# Mutating a nanobody against an OsmC family peroxiredoxin

The starting design is a nanobody that sits across a helix and a neighbouring strand of an OsmC family peroxiredoxin from Myxococcota. Nothing here is measured: all structures and binding effects are computational predictions.

Target: MRPMELLLTSLAGCAAMDVVHILRKQREPLEDLRIEAEGDRKDATPAPFTRVHLRFVATGAVNPGKLERAVRLAVEKYCSVGSSLDPAIEVTHEAIREP

Starting nanobody: QVQLQESGGGLVQAGGSLRLSCAASGNISGILAMGWYRQAPGKEREFVAGIYIGGRTDYADSVKGRFTISRDNAKNTVYLQMNSLKPEDTAVYYCAVFILRRGRIIEVKQYWGQGTQVTVSS

Computed backbone of the complex, before any changes:
Amino acid sequence: MRPMELLLTSLAGCAAMDVVHILRKQREPLEDLRIEAEGDRKDATPAPFTRVHLRFVATGAVNPGKLERAVRLAVEKYCSVGSSLDPAIEVTHEAIREP
Amino acid sequence: QVQLQESGGGLVQAGGSLRLSCAASGNISGILAMGWYRQAPGKEREFVAGIYIGGRTDYADSVKGRFTISRDNAKNTVYLQMNSLKPEDTAVYYCAVFILRRGRIIEVKQYWGQGTQVTVSS
């Protein structure tokens, strides 16, 4: 696995832990969660990330609004990996509940 | 494959105690959270207690002060000490775990045990 892929995986894993914790505290019936991470890199040397997008897909009768808020809190506030990144990197997220 | 083996249920008089255990085995790298749920006949399954990576615990209001959740990380086992049991605690108790898996994407999956009956007689 390439080093920049490991960075994306670390970010996704960190955020996943926080989302599970938040939803459990809220008594939301999460069944499964998957996170797809994509990143754009600067066309230069070195080529750091300029943008990262995290797509969270949850199953279970989770309230869509609470899912979206849990994802926002996990990505924007609580994730130590995310907070360790250059703040110039645009990190975006979306939350999808599948039936 | 993940397997959860619950034990410790049974029949007890009101005011008594029971200790439930749930041992996780199989492909269990990445346990994020373990916990207990219960379901009484004709009712929805409800959260009882949880323990998270890092050691934080959480309890349903109806069991606070009476139930204690703990974990033995070396054995991947979660325990529920149930004291001062009441007839309304009668239910099937289910162990649940969240496991993080790495592959092409990050996945968190929830696994359930078979359940163990707890019956509290008045």
């Amino acid at each position: 696995m390439r080093p920049m892929e490991l960075l994306l995986t670390s970010l996704a894993g960190c955020a996943a832990m926080d989302v599970v914790h938040i939803l459990r505290k809220q008594r939301e019936p999460l069944e499964d969660l998957r996170i797809e991470a994509e990143g754009d890199r600067k066309d230069a040397t070195p080529a750091p990330f300029t943008r990262v997008h995290l797509r969270f897909v949850a199953t279970g009768a989770v309230n869509p609004g609470k899912l979206e808020r849990a994802v926002r809190l996990a990505v924007e506030k609580y994730c130590s990996v995310g907070s360790s990144l250059d703040p110039a990197i645009e990190v975006t997220h979306e939350a999808i509940r599948e039936p | 494959q993940v397997q959860l083996q619950e034990s410790g249920g049974g029949l007890v008089q009101a005011g008594g105690s029971l200790r439930l255990s749930c041992a996780a085995s199989g492909n269990i790298s990445g346990i994020l959270a373990m916990g207990w749920y219960r379901q009484a006949p004709g009712k929805e399954r409800e959260f009882v207690a949880g323990i998270y990576i890092g050691g934080r615990t959480d309890y349903a209001d109806s069991v606070k002060g009476r139930f204690t959740i703990s974990r033995d990380n070396a054995k991947n086992t979660v325990y529920l000490q149930m004291n001062s049991l009441k007839p309304e605690d009668t239910a099937v108790y289910y162990c649940a775990v969240f496991i993080l898996r790495r592959g092409r994407i990050i996945e968190v999956k929830q696994y359930w045990g078979q359940g163990t009956q707890v019956t509290v007689s008045s």

Numbering is sequential along each chain, with no antibody scheme. The binder's CDR3 loop lies along the target strand, where Ile106, Val108 and Gln110 form backbone hydrogen bonds with target Ile35, Leu33 and Glu31, respectively. On the helix, binder Leu32 and Ile53 meet target Met17, while binder Phe47, Tyr52 and Phe98 surround target Arg24. Nearby, binder Asp58 forms a salt bridge with target Arg27.

Each mutant is built on the best design so far, the baseline, and compared with it.

## S29D + L32I + R104L

In CDR1, Leu32 rests against target Met17. Neither Ser29 nor CDR3's Arg104 keeps a lasting contact. With these mutations, binding to the target rises, per the model.

Ile32 reaches target Val20 as well as Met17, while binder Arg56 gains contact with target His21, and binder Leu100 with Met17. Isoleucine may fit this hydrophobic patch better, though its effect is not isolated. All three mutations carry forward.

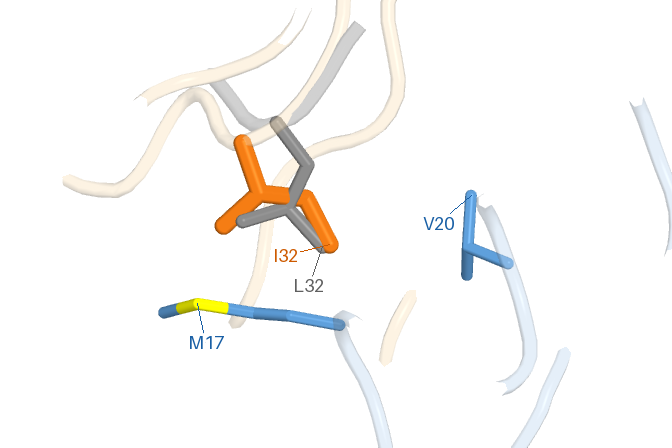
L32I beside target Met17 and Val20, with the old side chain gray, the new one orange and target residues blue. These views use one predicted model apiece and draw its polar contacts as dashes; the discussion ignores those that don't recur across predictions.

## R56K + G103E + E107A

Arg56 in CDR2 hydrogen-bonds to target His21. In CDR3, Gly103 grazes target Met1 and Thr9, and Glu107 grazes target Leu33 and Arg34. Predicted affinity stands far below the baseline's.

The mutant has no reliable pose, so its contacts are unknown. One possibility is that the loop needs glycine's backbone freedom at 103.

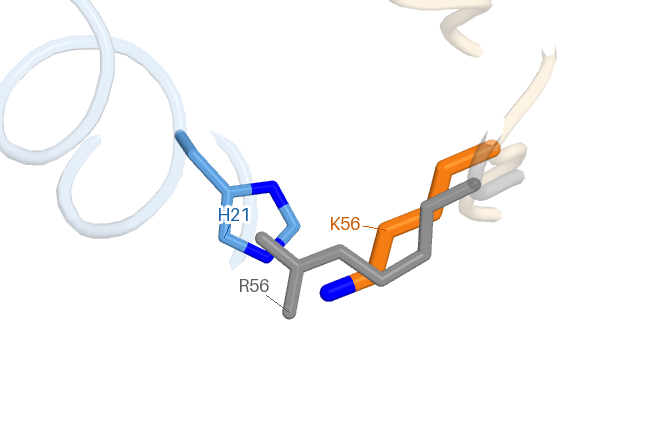
R56K beside target His21.

## F98E + E107F + Q110Y

Phe98 lies against target Val20, Arg24 and Leu30, Glu107 is peripheral, and Gln110's backbone bonds to target Glu31 and Asp32. After these CDR3 mutations, the binder is expected to bind far more loosely.

No dependable complex emerges. A carboxylate beside valine and leucine is a plausible cost, since burying charge means stripping away its water.

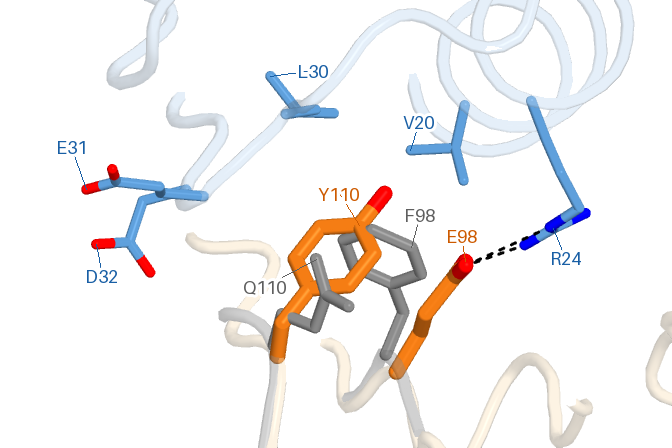
Q110Y and F98E with target Val20, Arg24, Leu30, Glu31 and Asp32.

## I32V + A33R + G50S

Ile32 covers target Met17 and Val20, while Ala33 and Gly50 both brush target Arg24. This variant is predicted to bind much worse.

Its placement is uncertain. Arginine at 33 could crowd and repel target Arg24, and valine offers the helix less hydrophobic surface.

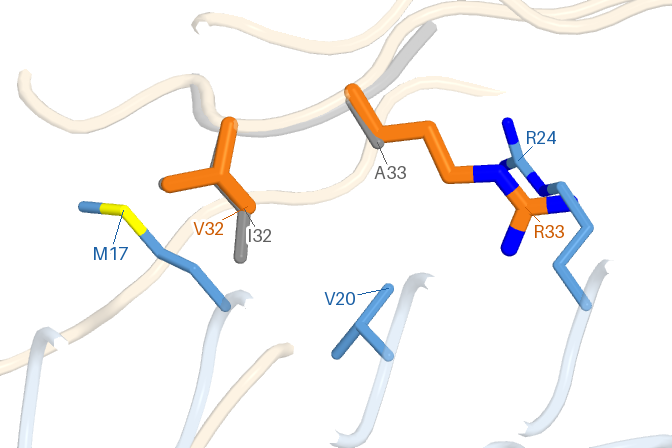
I32V and A33R, laid onto the earlier design's pose, with target Met17, Val20 and Arg24.

## R56G + G103H

Arg56 leans on target His21, and Gly103 sits near target Met1 and Thr9. With both replaced, modelled binding drops sharply.

There is no trustworthy structure to explain why. A second loss involving Gly103 suggests it matters, but both mutants also change Arg56.

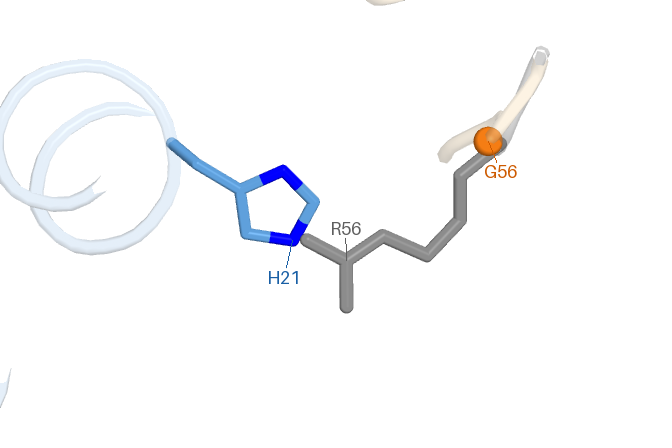
R56G beside target His21.

## Y52K + D58G + E107V

In CDR2, Tyr52 contacts target His21 and Arg24, and Asp58 pairs with target Lys25 and Arg27. Glu107 only skims the strand. Computed affinity falls well below the baseline's.

The binding mode is unresolved. Removing two acids and adding a lysine probably suits this positively charged surface poorly.

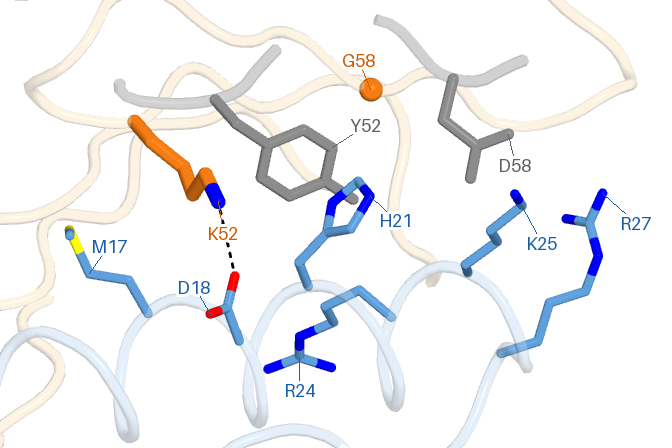
Y52K and D58G with target residues including His21, Arg24, Lys25 and Arg27.

## G35E + Q110N

Binder Gly35 just reaches target Arg24, and Gln110 holds target Glu31 and Asp32 through its backbone. After these mutations, predicted binding is much looser.

The model cannot place the mutant reliably. Although an acid near Arg24 looks attractive, glutamate may not fit where glycine sits.

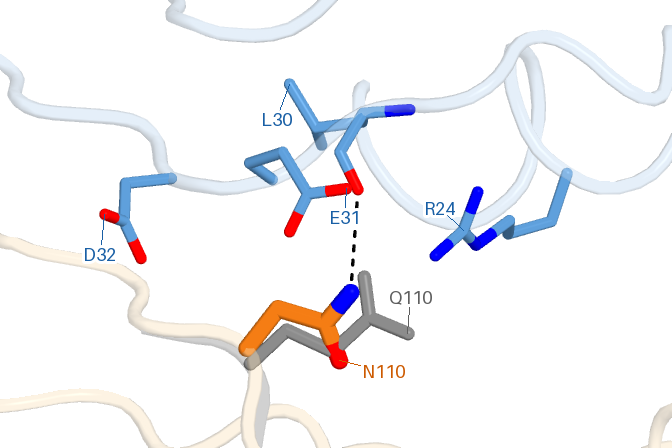
Q110N with target Arg24, Leu30, Glu31 and Asp32.

## F98W + L100G + V108D

Phe98 contacts target Val20, Arg24 and Leu30, Leu100 covers target Gly13 and Met17, and Val108 pairs with target Leu33's backbone. This variant binds far worse, by prediction.

No clear pose results. Aspartate may put charge into a greasy gap between helix and strand, while glycine removes packing and tryptophan adds bulk.

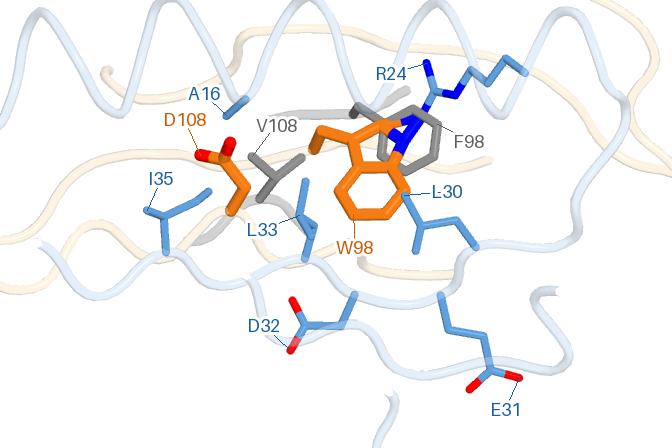
F98W and V108D with target residues including Ala16, Arg24, Leu30 and Leu33.

## A33M + I53L + L100H

Ala33 lightly touches target Val20 and Arg24, Ile53 grazes target Met17, and Leu100 rests on target Gly13 and Met17. Binding drops steeply, per the model.

New contacts cannot be assigned. Histidine may be too polar for this stretch of helix, or methionine too large at 33.

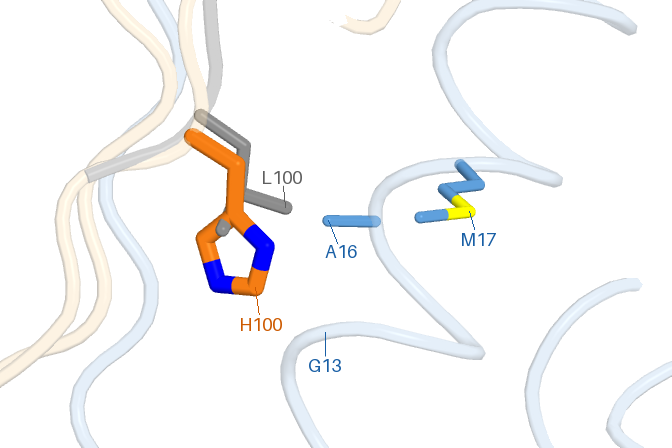
L100H with target Gly13, Ala16 and Met17.

## D58W + G103I

Asp58 forms salt bridges with target Lys25 and Arg27, and Gly103 lies near target Thr9. Predicted affinity stands far below the baseline's.

The complex is poorly defined. Tryptophan cannot replace the charge pairing, and isoleucine restricts the loop's backbone, so either could be responsible.

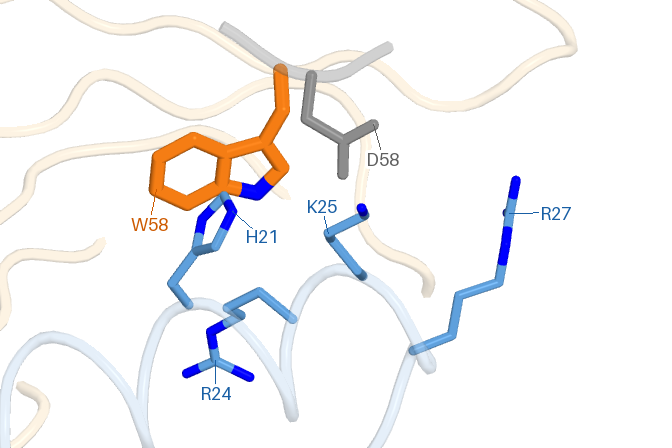
D58W with target His21, Arg24, Lys25 and Arg27.

## F98I + I106F + K109R

Phe98 meets target Val20, Arg24 and Leu30. Ile106 nestles among target Thr9, Ala12, Gly13 and Ile35, and Lys109 pairs with target Asp32. After these mutations, the binder is expected to hold much more loosely.

No convincing pose appears. A rigid ring may overfill the hollow around 106, while isoleucine at 98 loses aromatic reach.

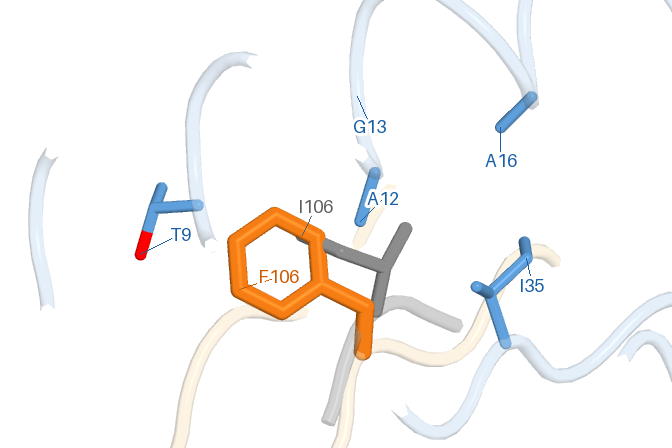
I106F with target Thr9, Ala12, Gly13, Ala16 and Ile35.

## R56H + I105E + V108F

Arg56 contacts target His21, Ile105 lies across target Arg34 and Glu36, and Val108 bonds to target Leu33's backbone. This variant is computed to bind much worse.

Its geometry is uncertain. Glutamate could repel target Glu36, and phenylalanine could push the paired strands apart.

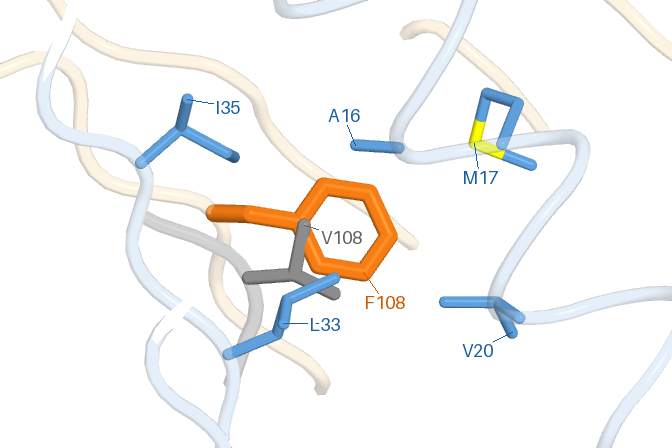
V108F with target Ala16, Met17, Val20, Leu33 and Ile35.

## A33D + Y52F

Ala33 makes only glancing contact with target Val20 and Arg24, and Tyr52 lies against target His21 and Arg24. With this pair, modelled binding rises sharply.

Asp33 forms a salt bridge with target Arg24, as binder Asp58 now does too, and Phe52 keeps the ring's contacts. Binder Met34 loses a backbone hydrogen bond to Arg24, Phe98 loses its packing there, and Arg56 loses its hydrogen bond to target His21. Charge pairing plausibly outweighs these losses, though neither mutation is tested alone. Both join the baseline.

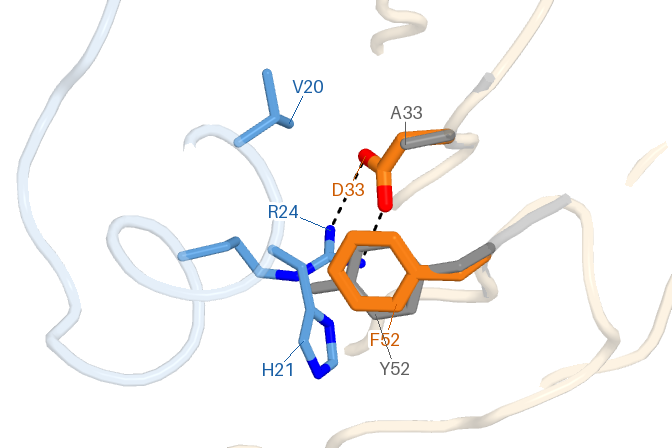
Y52F and A33D with target Val20, His21 and Arg24.

## F98N + G103W + V108R

Phe98 now contacts target Val20 and Leu30, Gly103 skims target Met1 and Thr9, and Val108 pairs with target Leu33. Predicted affinity lands far below the new baseline's.

No reliable arrangement is found. Polar groups at 98 and 108 probably mismatch their hydrophobic surroundings, and tryptophan may strain the loop.

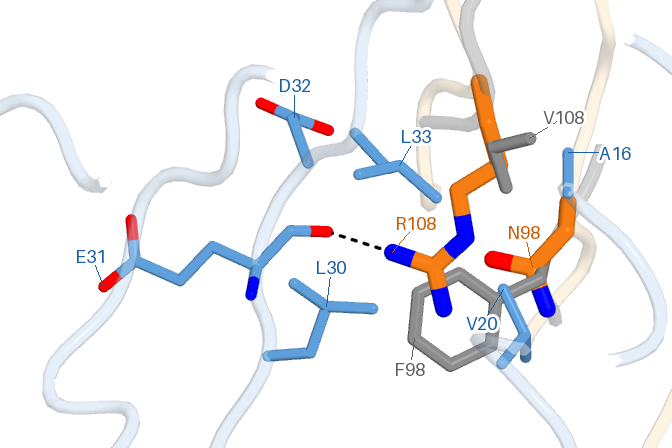
V108R and F98N with target residues including Ala16, Val20, Leu30 and Leu33.

## I32T + E107Q + V108A

Ile32 covers target Met17 and Val20, Glu107 brushes the strand, and Val108 bonds to target Leu33. After these mutations, computed binding is far weaker.

The pose is unresolved. Threonine and alanine both offer less nonpolar surface, which may leave the helix poorly covered.

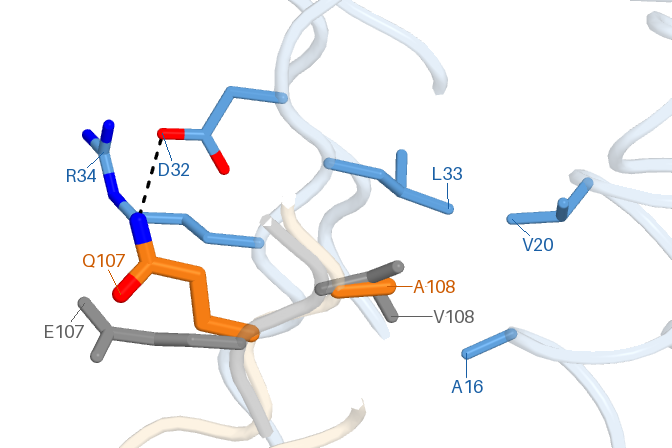
V108A and E107Q with target Ala16, Val20, Asp32, Leu33 and Arg34.

## R56S + F98Y + L100I

Arg56 rests against target His21, Phe98 against target Val20 and Leu30, and Leu100 against target Gly13. This variant is predicted to bind better.

Tyr98 keeps the ring's packing and adds a hydrogen bond to target Leu30's backbone. Ser56 and Ile100 touch the target only lightly, while binder Leu104 gains contact with target Met1 and Glu5, and Asp33 settles against target Arg24. The added hydroxyl may explain the gain, but its contribution is not isolated. All three mutations carry forward.

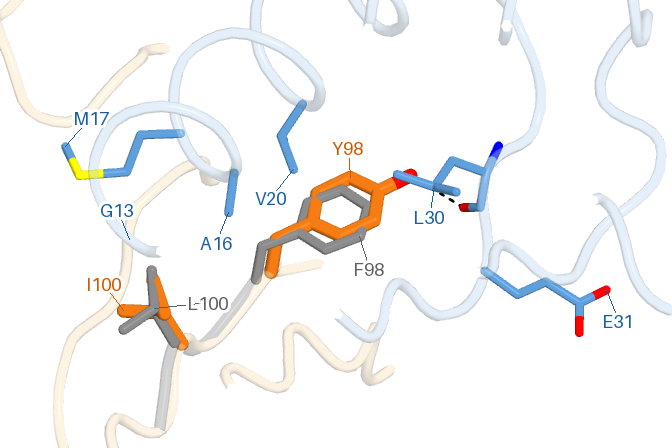
F98Y and L100I with target Gly13, Ala16, Met17, Val20, Leu30 and Glu31.

## S56T + I106M + K109R

Ser56 grazes target His21, Ile106 fills the hollow by target Ala12 and Gly13, and Lys109 contacts target Asp32. Binding holds about steady, per the model.

Met106 preserves isoleucine's contacts, probably because it is flexible, and Thr56 remains peripheral. Arg109 forms a salt bridge with target Asp32, but binder Glu107 brings a like charge close to that residue and Gln110 loses its bond to it. These effects may cancel, and the baseline stays unchanged.

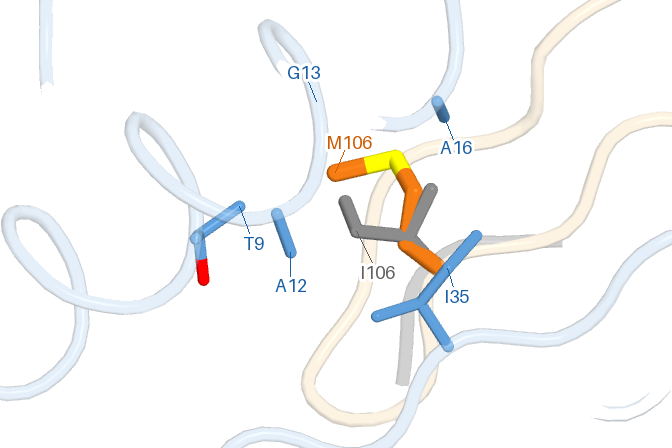
I106M with target Thr9, Ala12, Gly13, Ala16 and Ile35.

## I32L + G103L + V108L

Ile32 meets target Met17 and Val20, Gly103's backbone now bonds to target Thr9, and Val108 touches target Val20 while pairing with Leu33. Predicted affinity stands far below the baseline's.

No dependable pose explains the loss. Since every replacement is nonpolar, shape or loop geometry is the likelier problem.

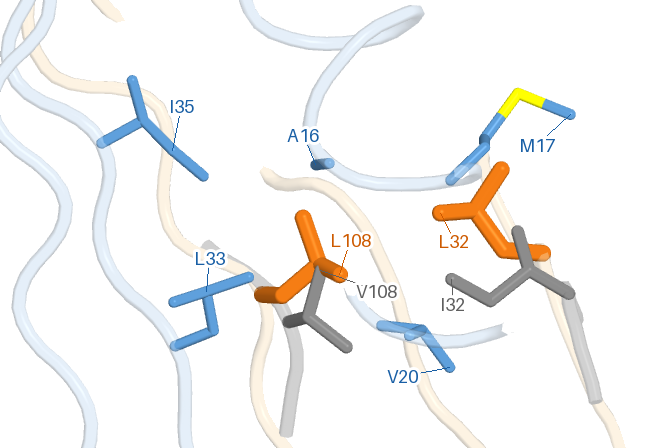
V108L and I32L with target Ala16, Met17, Val20, Leu33 and Ile35.

## What this target wants

The best design carries S29D + L32I + A33D + Y52F + R56S + F98Y + L100I + R104L. Its interface is confidently modelled, and its predicted binding is far better than the starting design's.

Final nanobody: QVQLQESGGGLVQAGGSLRLSCAASGNIDGIIDMGWYRQAPGKEREFVAGIFIGGSTDYADSVKGRFTISRDNAKNTVYLQMNSLKPEDTAVYYCAVYIIRRGLIIEVKQYWGQGTQVTVSS

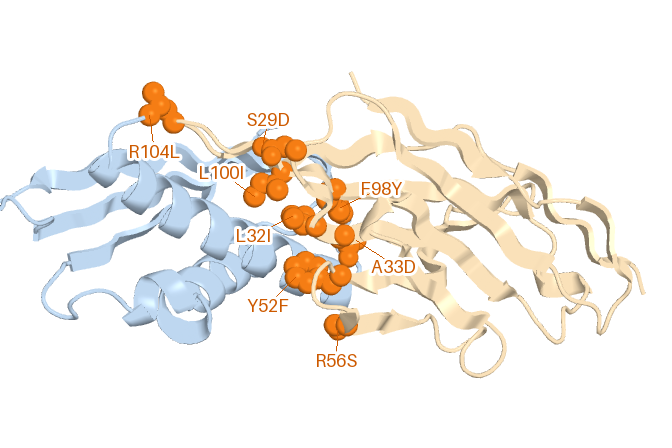
The final complex, with the target pale blue, the binder pale orange and side chains that differ from the start as orange spheres.

The predictions favor acids at binder positions 33 and 58, facing the basic patch at target Arg24 and Arg27, with aromatic rings at 47 and 52 alongside. They favor isoleucine at 32 over target Met17 and Val20, and tyrosine at 98, which both touches target Leu30 and bonds to its backbone. Position 56 does not need a long, charged side chain.

Along the target strand, they favor backbone pairing through binder positions 106, 108 and 110, with isoleucine or methionine at 106, valine at 108, and lysine or arginine at 109 beside target Asp32.

They argue against positive charge at 33 or 52, losing the acid at 58, and strongly polar replacements facing the helix's hydrophobic surface. Every mutant that replaces binder Gly103 or Val108 is predicted to bind far worse, so although neither is ever changed alone, both are best kept.